The target is a bacterial restriction endonuclease, or possibly one domain of it.

Target sequence: MLKPDEFLEDVQENLKQIVQPFQRDLNQRQKKADLIKQCIRCAGRDDFLQLDELLKSKLARDICEDKTLESCAPAFETLGAYANEKVEQYRMNLIEDLTQKCQEAGFEIEMDFPRFTVLKGITGEIDFVSRTTRINKKVLKSIDPRRIMAMVVRLKKQLYDGPYDPRQFIDALCRVYLEILKKEDLPAGRPVPMQQFYLAYVISLQSKPFFQNMDKGKFKGYSLDQFSVDLWRYYQADTGGTSDGYELQLTPGRNKALWLLDTHGELRQITAIAFHKS

Starting minibinder, 93 residues: GDDDDDDDDSDNNKEVLKYIIKLKSILESIVDDDDDDVGQYVAVFLVKILEDDNIDPQEVLNRFESFLKQFGIDDDDIAELIEVMKALLASIS

Here is the predicted structure of the unmutated complex.
Amino acid sequence: MLKPDEFLEDVQENLKQIVQPFQRDLNQRQKKADLIKQCIRCAGRDDFLQLDELLKSKLARDICEDKTLESCAPAFETLGAYANEKVEQYRMNLIEDLTQKCQEAGFEIEMDFPRFTVLKGITGEIDFVSRTTRINKKVLKSIDPRRIMAMVVRLKKQLYDGPYDPRQFIDALCRVYLEILKKEDLPAGRPVPMQQFYLAYVISLQSKPFFQNMDKGKFKGYSLDQFSVDLWRYYQADTGGTSDGYELQLTPGRNKALWLLDTHGELRQITAIAFHKS
Amino acid sequence: GDDDDDDDDSDNNKEVLKYIIKLKSILESIVDDDDDDVGQYVAVFLVKILEDDNIDPQEVLNRFESFLKQFGIDDDDIAELIEVMKALLASIS
């Protein structure tokens, strides 16, 4: 026979086990009601992006399958058709507007919604759920084509409008490559790991005053995007190699690779770099 | 021919670069700043510091910690990065 305290504890635990399914059901019904209320608010405010997301959720499907909410299924179907049509209309208008803005600016654009590429080296992805647009590394908290275009223009200025001499560029790359070979006592033509080379090239860009103080304000950054665009511009200039007759060779590969534009303007994983005397 | 000093210097440089790339990678995974390439700056800083044969290892650790605090990195992440830096300094001593 259980002691009085053990008896009460067993009864208490049994009652807790009984109430838990009831409490779970109550919580589940509250979540369903909250979703319906959200749909009403979104429809009233014409927030069709949020409405479309809500109606595609598992919870919305669960509501449609709940026999106590049987009349929600036709309402959700009607709202879903409305929201989906508005989202598609918005998507098409955004594509047209952004494409027209790029064309008016003279920028080539390749649209593959939600992704787009402007010129070479400016890649974006539009996210209707978060209402953000990622353009290269930068996240714009907007999907407004005017704001997207403003960021595209800034990136174009940064990547393309600075002074650039393809011969000086490739000669500088070759100098850094040969210095690595000399330091590591490697034979001519030996591929150098791409991540090692990129760091060495960034180091070569720094001024002597920067190294004296290591002042962050004097640091000359060189983004991967800039490196990729500079390689692309080198290919387009068709200079025929370095001043000393070396030809660039990039090795494709996935091991510790960098994503760089190739001779066709497509991003490829590059694992190593070499220069060969022709 | 058999000059061990040349081979030792080359192998040590490769080891140092490996640690610098590792630190850069860890920093880039911790700092999420669109316009700030903290990993690239720190990698360049470390190459410069480690080129000085007379550098005091404790001074390097202090300066490195100070730089990490400037980027707002929390104390737990700073401690992890300091341990990697200690391993780097031990590998070249």

The site is largely helical, with hydrophobic Leu199, Val202, Ile203, Phe210 and Phe211 beside a loop carrying Met214 and Phe219. The binder meets it mainly through helix 2. Residues numbered above 100 are the target's, and the rest are the binder's. All structures and binding outcomes here are computed, with nothing measured in a lab.

Round 1. How should Lys14Gly/Ile21Asp/Phe45Leu/Lys48Glu bind relative to the start? In helix 1, Lys14 grazes Glu184 and Ile21 grazes Gln195. In helix 2, Phe45 and Lys48 rest on Met214, the lysine also on Phe211.

Result: Likely much impaired, with no reliable placement. Shorter side chains may uncover Met214, and glycine may loosen helix 1.

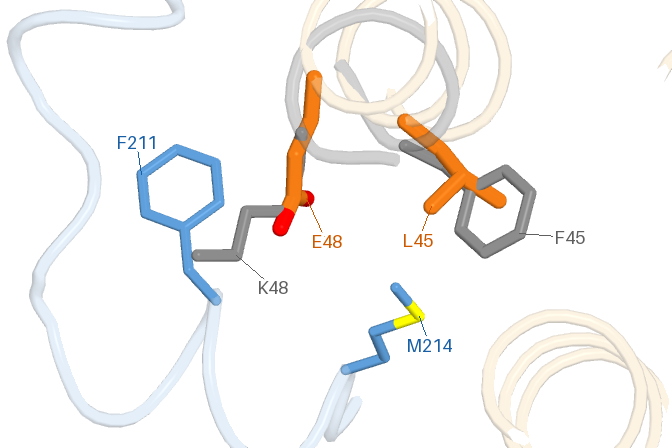
Lys48Glu and Phe45Leu near Phe211 and Met214, with old side chains gray, new ones orange and target residues blue. Throughout, dashed lines are the polar contacts of just the one model drawn; the text counts only contacts that most of the models share.

Round 2. Is any binding benefit expected from Lys14Thr/Asp34Asn/Ala43Leu? Lys14 skims Glu184, loop residue Asp34 touches Lys138, and Ala43 in helix 2 meets Leu199.

Result: None; it is a predicted liability, and the pose is uncertain. Leucine may crowd Leu199, while asparagine removes a charge complementary to Lys138.

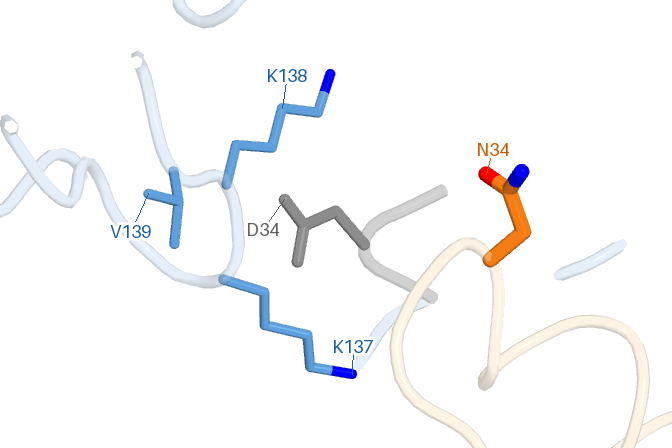
Asp34Asn near Lys137, Lys138 and Val139, overlaid on the earlier pose.

Round 3. True or false: Ile20Ala/Asp34Glu/Asp35Ser/Phe71Lys raises predicted affinity. Ile20 brushes Leu199, Asp34 touches Lys138, Asp35 forms a salt bridge with it, and Phe71 in helix 3 leans on Lys216.

Result: False; predicted affinity falls, and no dependable pose emerges. Serine cannot keep the salt bridge, and Lys71 may repel Lys216.

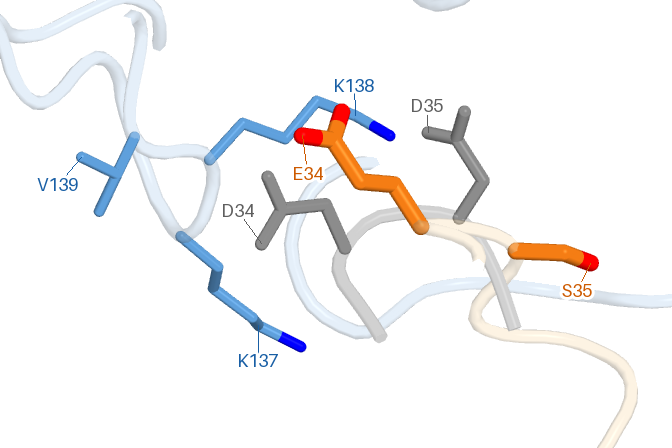
Asp34Glu and Asp35Ser beside Lys137, Lys138 and Val139.

Round 4. Does Asp7Glu/Glu51Asp/Leu89Phe reduce the modelled hold? These positions, in helices 1, 2 and 4, make no lasting target contact.

Result: No, the modelled hold is about the same, and the start remains the running best. Asp51 gains a salt bridge to Lys183, perhaps too peripheral to matter.

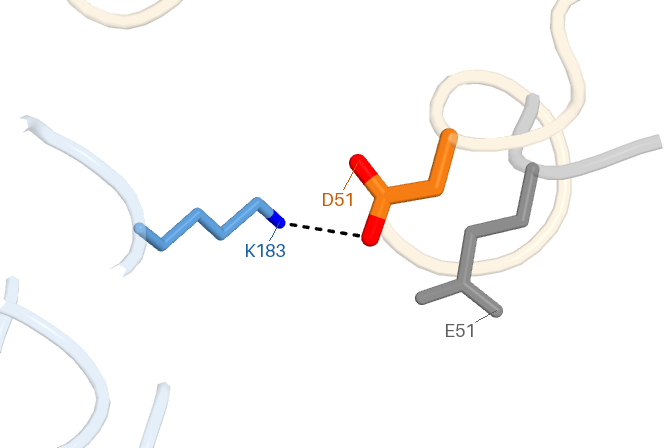
Glu51Asp with Lys183.

Round 5. Should Gln40Lys/Tyr41His/Lys48Arg outperform the running best? In helix 2, Gln40 hydrogen-bonds to Tyr198 and the Tyr222 backbone while touching Val202 and Phe219. Tyr41 lies against Phe210, Lys216 and Phe219 and hydrogen-bonds to the Met214 backbone. Lys48 covers Phe211 and Met214.

Result: No, it is predicted to underperform badly, with its position unresolved. A charge at 40 probably suits the hydrophobic surroundings poorly, and histidine lacks tyrosine's reach.

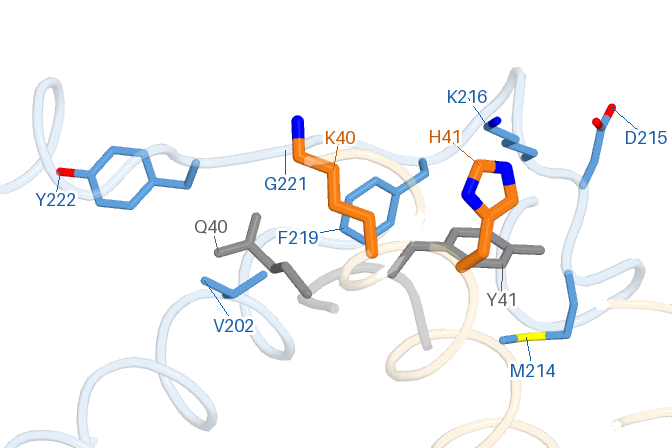
Gln40Lys and Tyr41His near Val202, Met214 and Phe219, overlaid on the earlier pose.

Round 6. Which way does Val31Ala/Gln40Glu/Lys48Met push predicted binding? Loop residue Val31 has no regular partner, Gln40 bonds to Tyr198 and Tyr222, and Lys48 meets Phe211 and Met214.

Result: Sharply downward, with no trustworthy pose. Glutamate keeps glutamine's shape, but burying its charge beside Val202 and Phe219 may be costly.

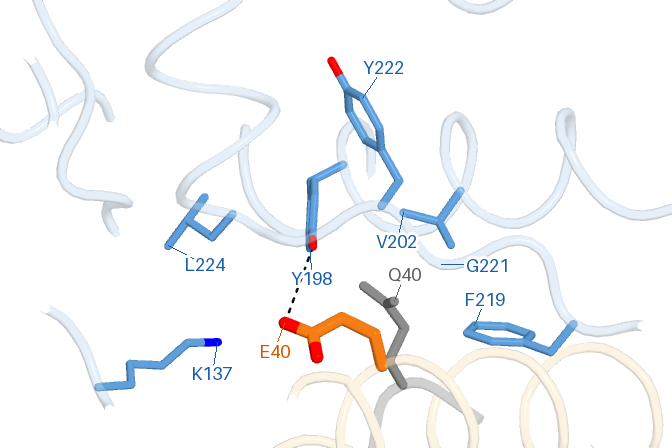
Gln40Glu among Tyr198, Val202, Phe219 and Tyr222.

Round 7. How should Ile21Phe/Ser25Tyr/Gln40Val compare with the running best? Ile21 just reaches Gln195, Ser25 in the same helix has no stable contact, and Gln40 bonds to Tyr198 and Tyr222.

Result: Likely much improved, and it becomes the running best. The binder shifts. Phe21 settles against Gln195, Tyr198, Leu199 and Leu258, Tyr25 reaches Leu224, and Val40 keeps Val202 and Phe219 without glutamine's hydrogen bonds. Val44 adds Val202, while Lys138 gains a hydrogen bond from the Asp33 backbone and a salt bridge from Asp36. Broader hydrophobic burial probably explains the gain, though no change can be credited alone.

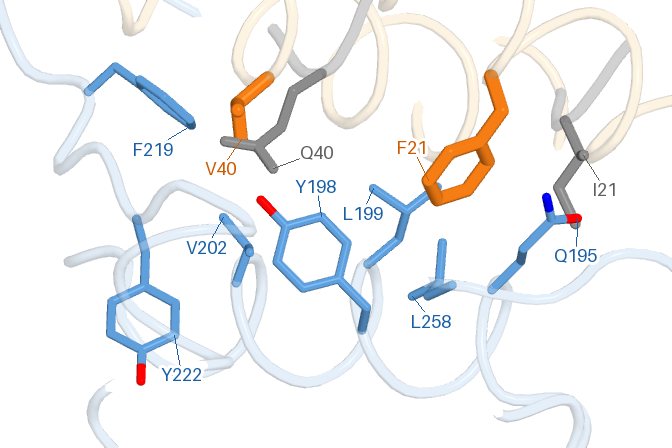
Gln40Val and Ile21Phe with Gln195, Tyr198, Leu199, Val202, Phe219 and Leu258.

Round 8. Is any benefit predicted from Lys14His/Glu15Gln/Glu28Lys/Tyr41Phe? In helix 1, Lys14 grazes Pro193 and Lys256, Glu15 grazes Lys256, and Glu28 skims Lys137. Tyr41 sits among Phe210, Met214, Lys216 and Phe219.

Result: None; it is a large predicted liability, without a settled pose. Phenylalanine lacks the hydroxyl for bonding to the Met214 backbone, and Lys28 may repel Lys137.

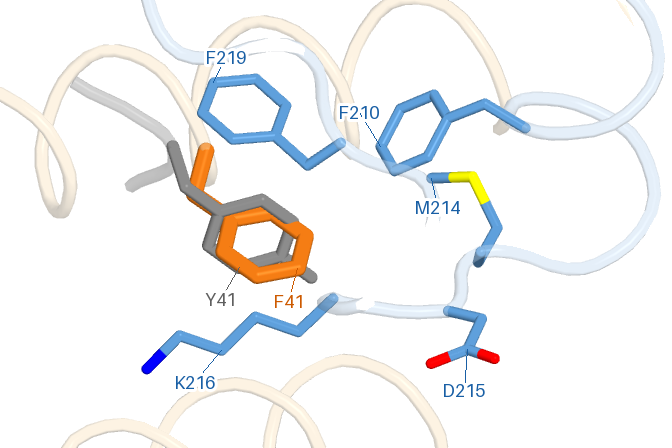
Tyr41Phe among Phe210, Met214, Lys216 and Phe219.

Round 9. True or false: Lys24Arg/Asp36His/Lys48Arg boosts computed affinity. Lys24 in helix 1 brushes Tyr198 and Leu224, Asp36 pairs with Lys138, and Lys48 lies across Ile203, Phe211 and Met214.

Result: False; computed affinity drops steeply, and placement is doubtful. Histidine gives up the negative charge, and arginine's broad tip may fit poorly at 48.

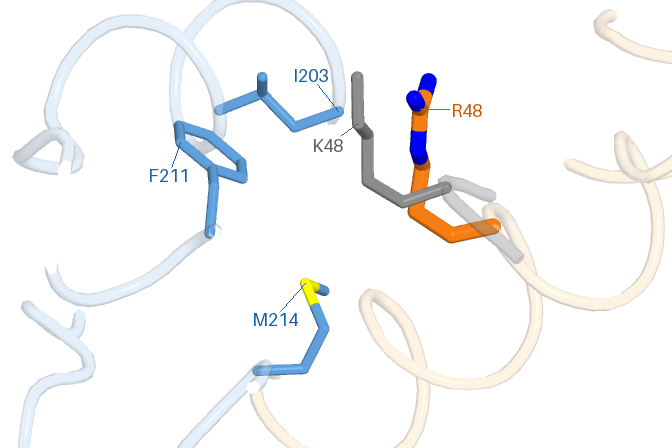
Lys48Arg near Ile203, Phe211 and Met214, overlaid on the earlier pose.

Round 10. Does Asp4Tyr/Glu28Asp/Val44Met weaken the predicted hold? Loop residue Asp4 stays clear of the target, Glu28 skims Lys137, and Val44 in helix 2 nestles among Val202, Ile203, Phe210 and Phe219.

Result: Yes, the predicted hold is greatly reduced, with no credible pose. Methionine may be too long for this enclosed spot.

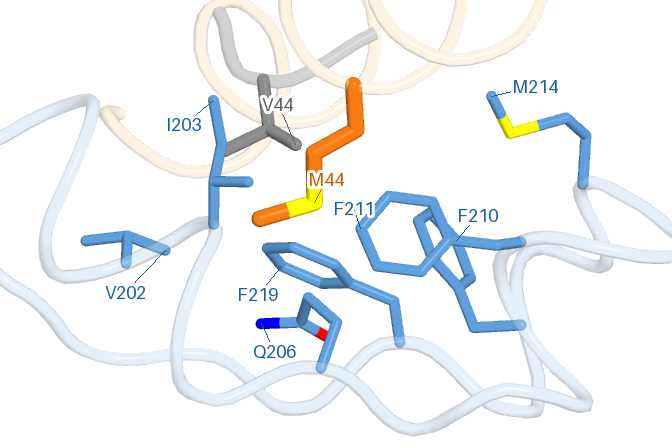
Val44Met among Val202, Ile203, Phe210 and Phe219.

Round 11. Is Leu17Met/Lys24Arg/Asp37Glu expected to beat the running best? Leu17 in helix 1 rests on Gln196, Lys24 brushes Tyr198 and Leu224, and Asp37 in helix 2 touches Phe219.

Result: No, it is expected to fall far short, and its docking is uncertain. These conservative changes all lengthen side chains, possibly causing crowding, but the contacts identify no culprit.

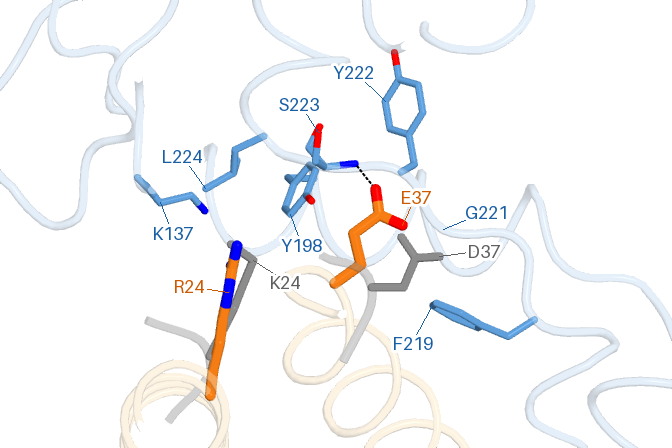
Asp37Glu and Lys24Arg near Tyr198, Phe219 and Leu224.

Round 12. In which direction does Lys18Glu/Ile20Val/Glu28Asp/Asp33Ser move modelled binding? Lys18, Ile20 and Glu28 lightly touch Gln195, Leu199 and Lys137 respectively, and the Asp33 backbone bonds to Lys138.

Result: Far downward. Glu18 forms a salt bridge with Lys256, Val20 and Asp28 keep their light contacts, and Ser33 only grazes Lys138. These modest differences hardly explain so large a loss.

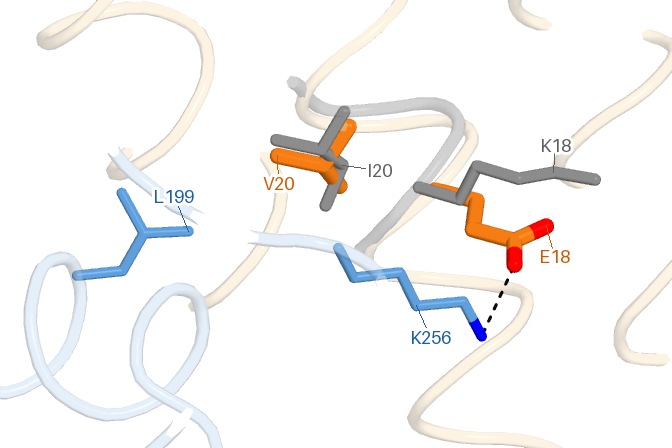
Lys18Glu and Ile20Val with Leu199 and Lys256.

Round 13. What binding outcome is expected for Phe21Met/Tyr25Gly/Glu28Asp/Phe45Ile? Phe21 spans Gln195, Tyr198, Leu199 and Leu258, Tyr25 meets Leu224, Glu28 skims Lys137, and Phe45 covers Met214.

Result: Likely far weaker than the running best. Met21 keeps only Gln195, Gly25 and Asp28 lose contact, and Ile45 still meets Met214. Asp36 parts from Lys138, and Lys48 from Met214. Losing the aromatic packing of helix 1 is a plausible cause.

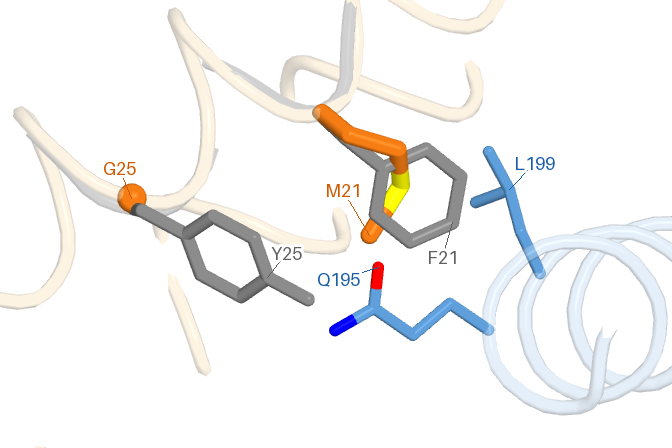
Phe21Met and Tyr25Gly with Gln195 and Leu199, the old binder overlaid on the new pose.

Round 14. Should binding benefit from Asp33Val/Asp37Ile/Val40Leu/Phe45Leu? Asp33 bonds to Lys138 through its backbone, Asp37 touches Phe219, Val40 meets Val202 and Phe219, and Phe45 covers Met214.

Result: No, it is a severe predicted liability, lacking a reliable pose. Leucine may be too bulky at 40, and removing two acids may weaken attraction to nearby target lysines.

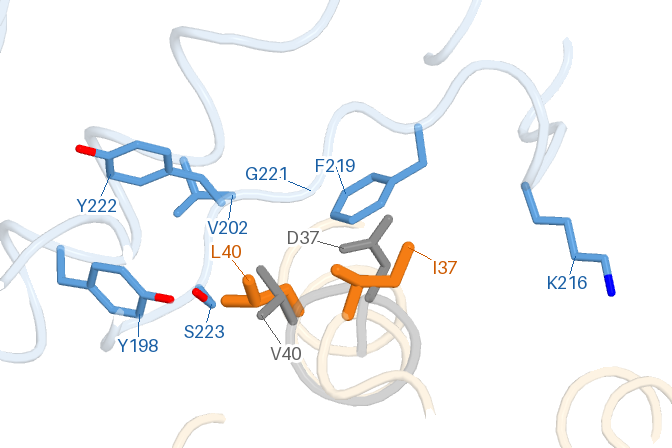
Val40Leu and Asp37Ile near Val202, Lys216 and Phe219.

Round 15. True or false: Asp36Ser/Val40Leu/Ala43Val/Phe71Tyr increases expected affinity. Asp36 pairs with Lys138, Val40 sits against Val202 and Phe219, Ala43 faces Leu199, and Phe71 leans on Lys216.

Result: False; expected affinity plunges, and the pose is unclear. Extra bulk at 40 and 43 may push helix 2 away, while serine forfeits the salt bridge.

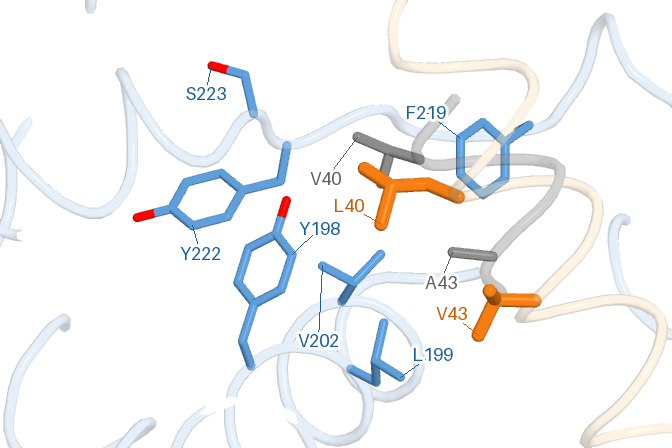
Val40Leu and Ala43Val near Leu199, Val202 and Phe219.

Round 16. Does Leu17Phe/Tyr41Lys/Phe45Tyr loosen the computed hold? Leu17 touches Gln196, Tyr41 bonds to the Met214 backbone amid Phe210, Lys216 and Phe219, and Phe45 rests on Met214.

Result: Yes, the computed hold is far weaker, with no convincing placement. Lysine removes the ring at 41 and may repel Lys216.

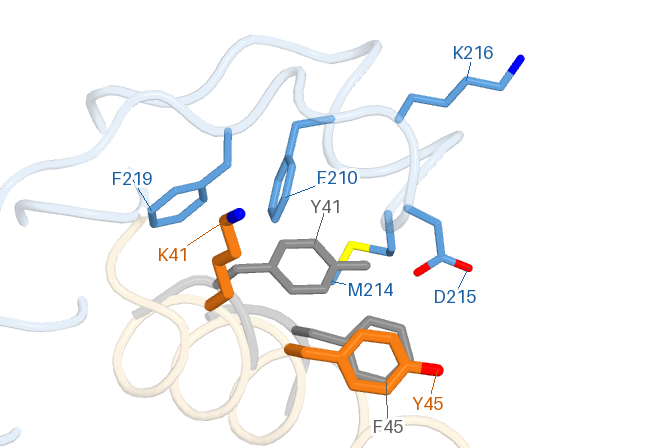
Tyr41Lys and Phe45Tyr near Phe210, Met214, Lys216 and Phe219.

Round 17. Is Asp5Thr/Lys14Ala/Glu28Asp/Phe71Leu predicted to outperform the running best? Asp5 has no consistent partner, Lys14 grazes Pro193 and Lys256, Glu28 skims Lys137, and Phe71 leans on Lys216.

Result: Yes, it outperforms in the prediction and becomes the running best. Ala14 fits against Lys256 and Val40 adds Tyr198. Asp28 still skims Lys137, Thr5 and Leu71 lack lasting contacts, and the Asp33 hydrogen bond disappears. Relieving repulsion between Lys14 and Lys256 may help, although glycine, threonine and histidine at 14 appeared in losing combinations. The presence of Asp28 here suggests it did not drive the earlier losses.

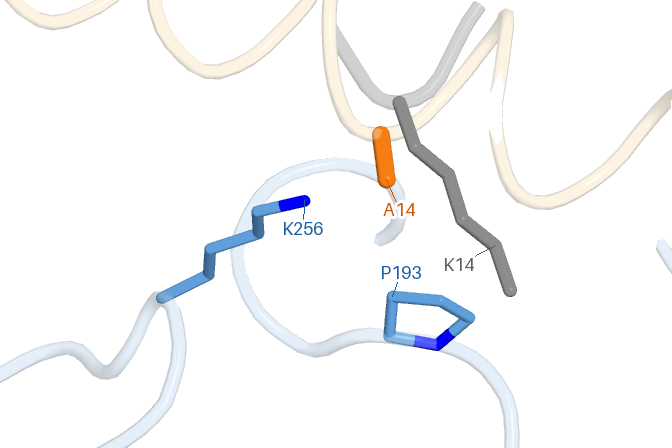
Lys14Ala beside Pro193 and Lys256.

The overall best combines the changes of rounds 7 and 17, and is predicted to bind far better than the start, with a confidently modelled interface.

Final sequence: GDDDTDDDDSDNNAEVLKYIFKLKYILDSIVDDDDDDVGVYVAVFLVKILEDDNIDPQEVLNRFESFLKQLGIDDDDIAELIEVMKALLASIS

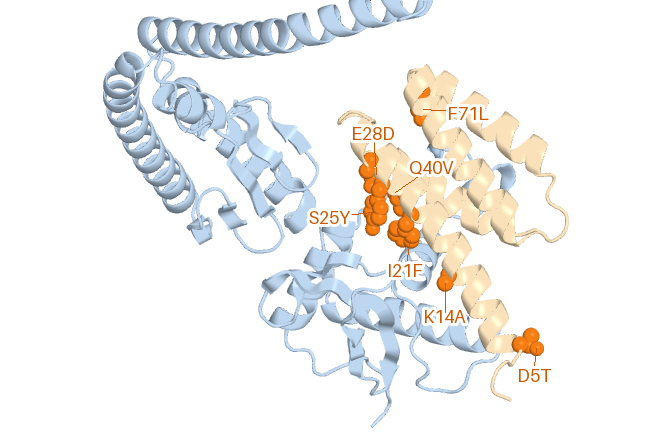
The final complex, with the target pale blue, the binder pale orange and side chains differing from the start as orange spheres.

For this target, the predictions favor a closely fitted hydrophobic face on helix 2: compact Val40, Ala43, Val44 and Val47 against the patch around Leu199, Val202, Ile203 and Phe219. They favor Tyr41 for its ring and its hydrogen bond to the Met214 backbone, with Phe45 and the long chain of Lys48 covering Met214, and acidic Asp37 pairing with Lys216. On helix 1, they favor aromatic Phe21 over Tyr198, Leu199 and Leu258, Leu17 on Gln196, and small Ala14 beside Lys256. Tyr25 is retained, though its Leu224 contact is not evident in the final interface.

The predictions disfavor charge at 40, extra bulk at 40, 43 or 44, replacing Tyr41 or Lys48, and stripping the acids around 35 to 37. Because every round combines changes, these preferences remain inferences.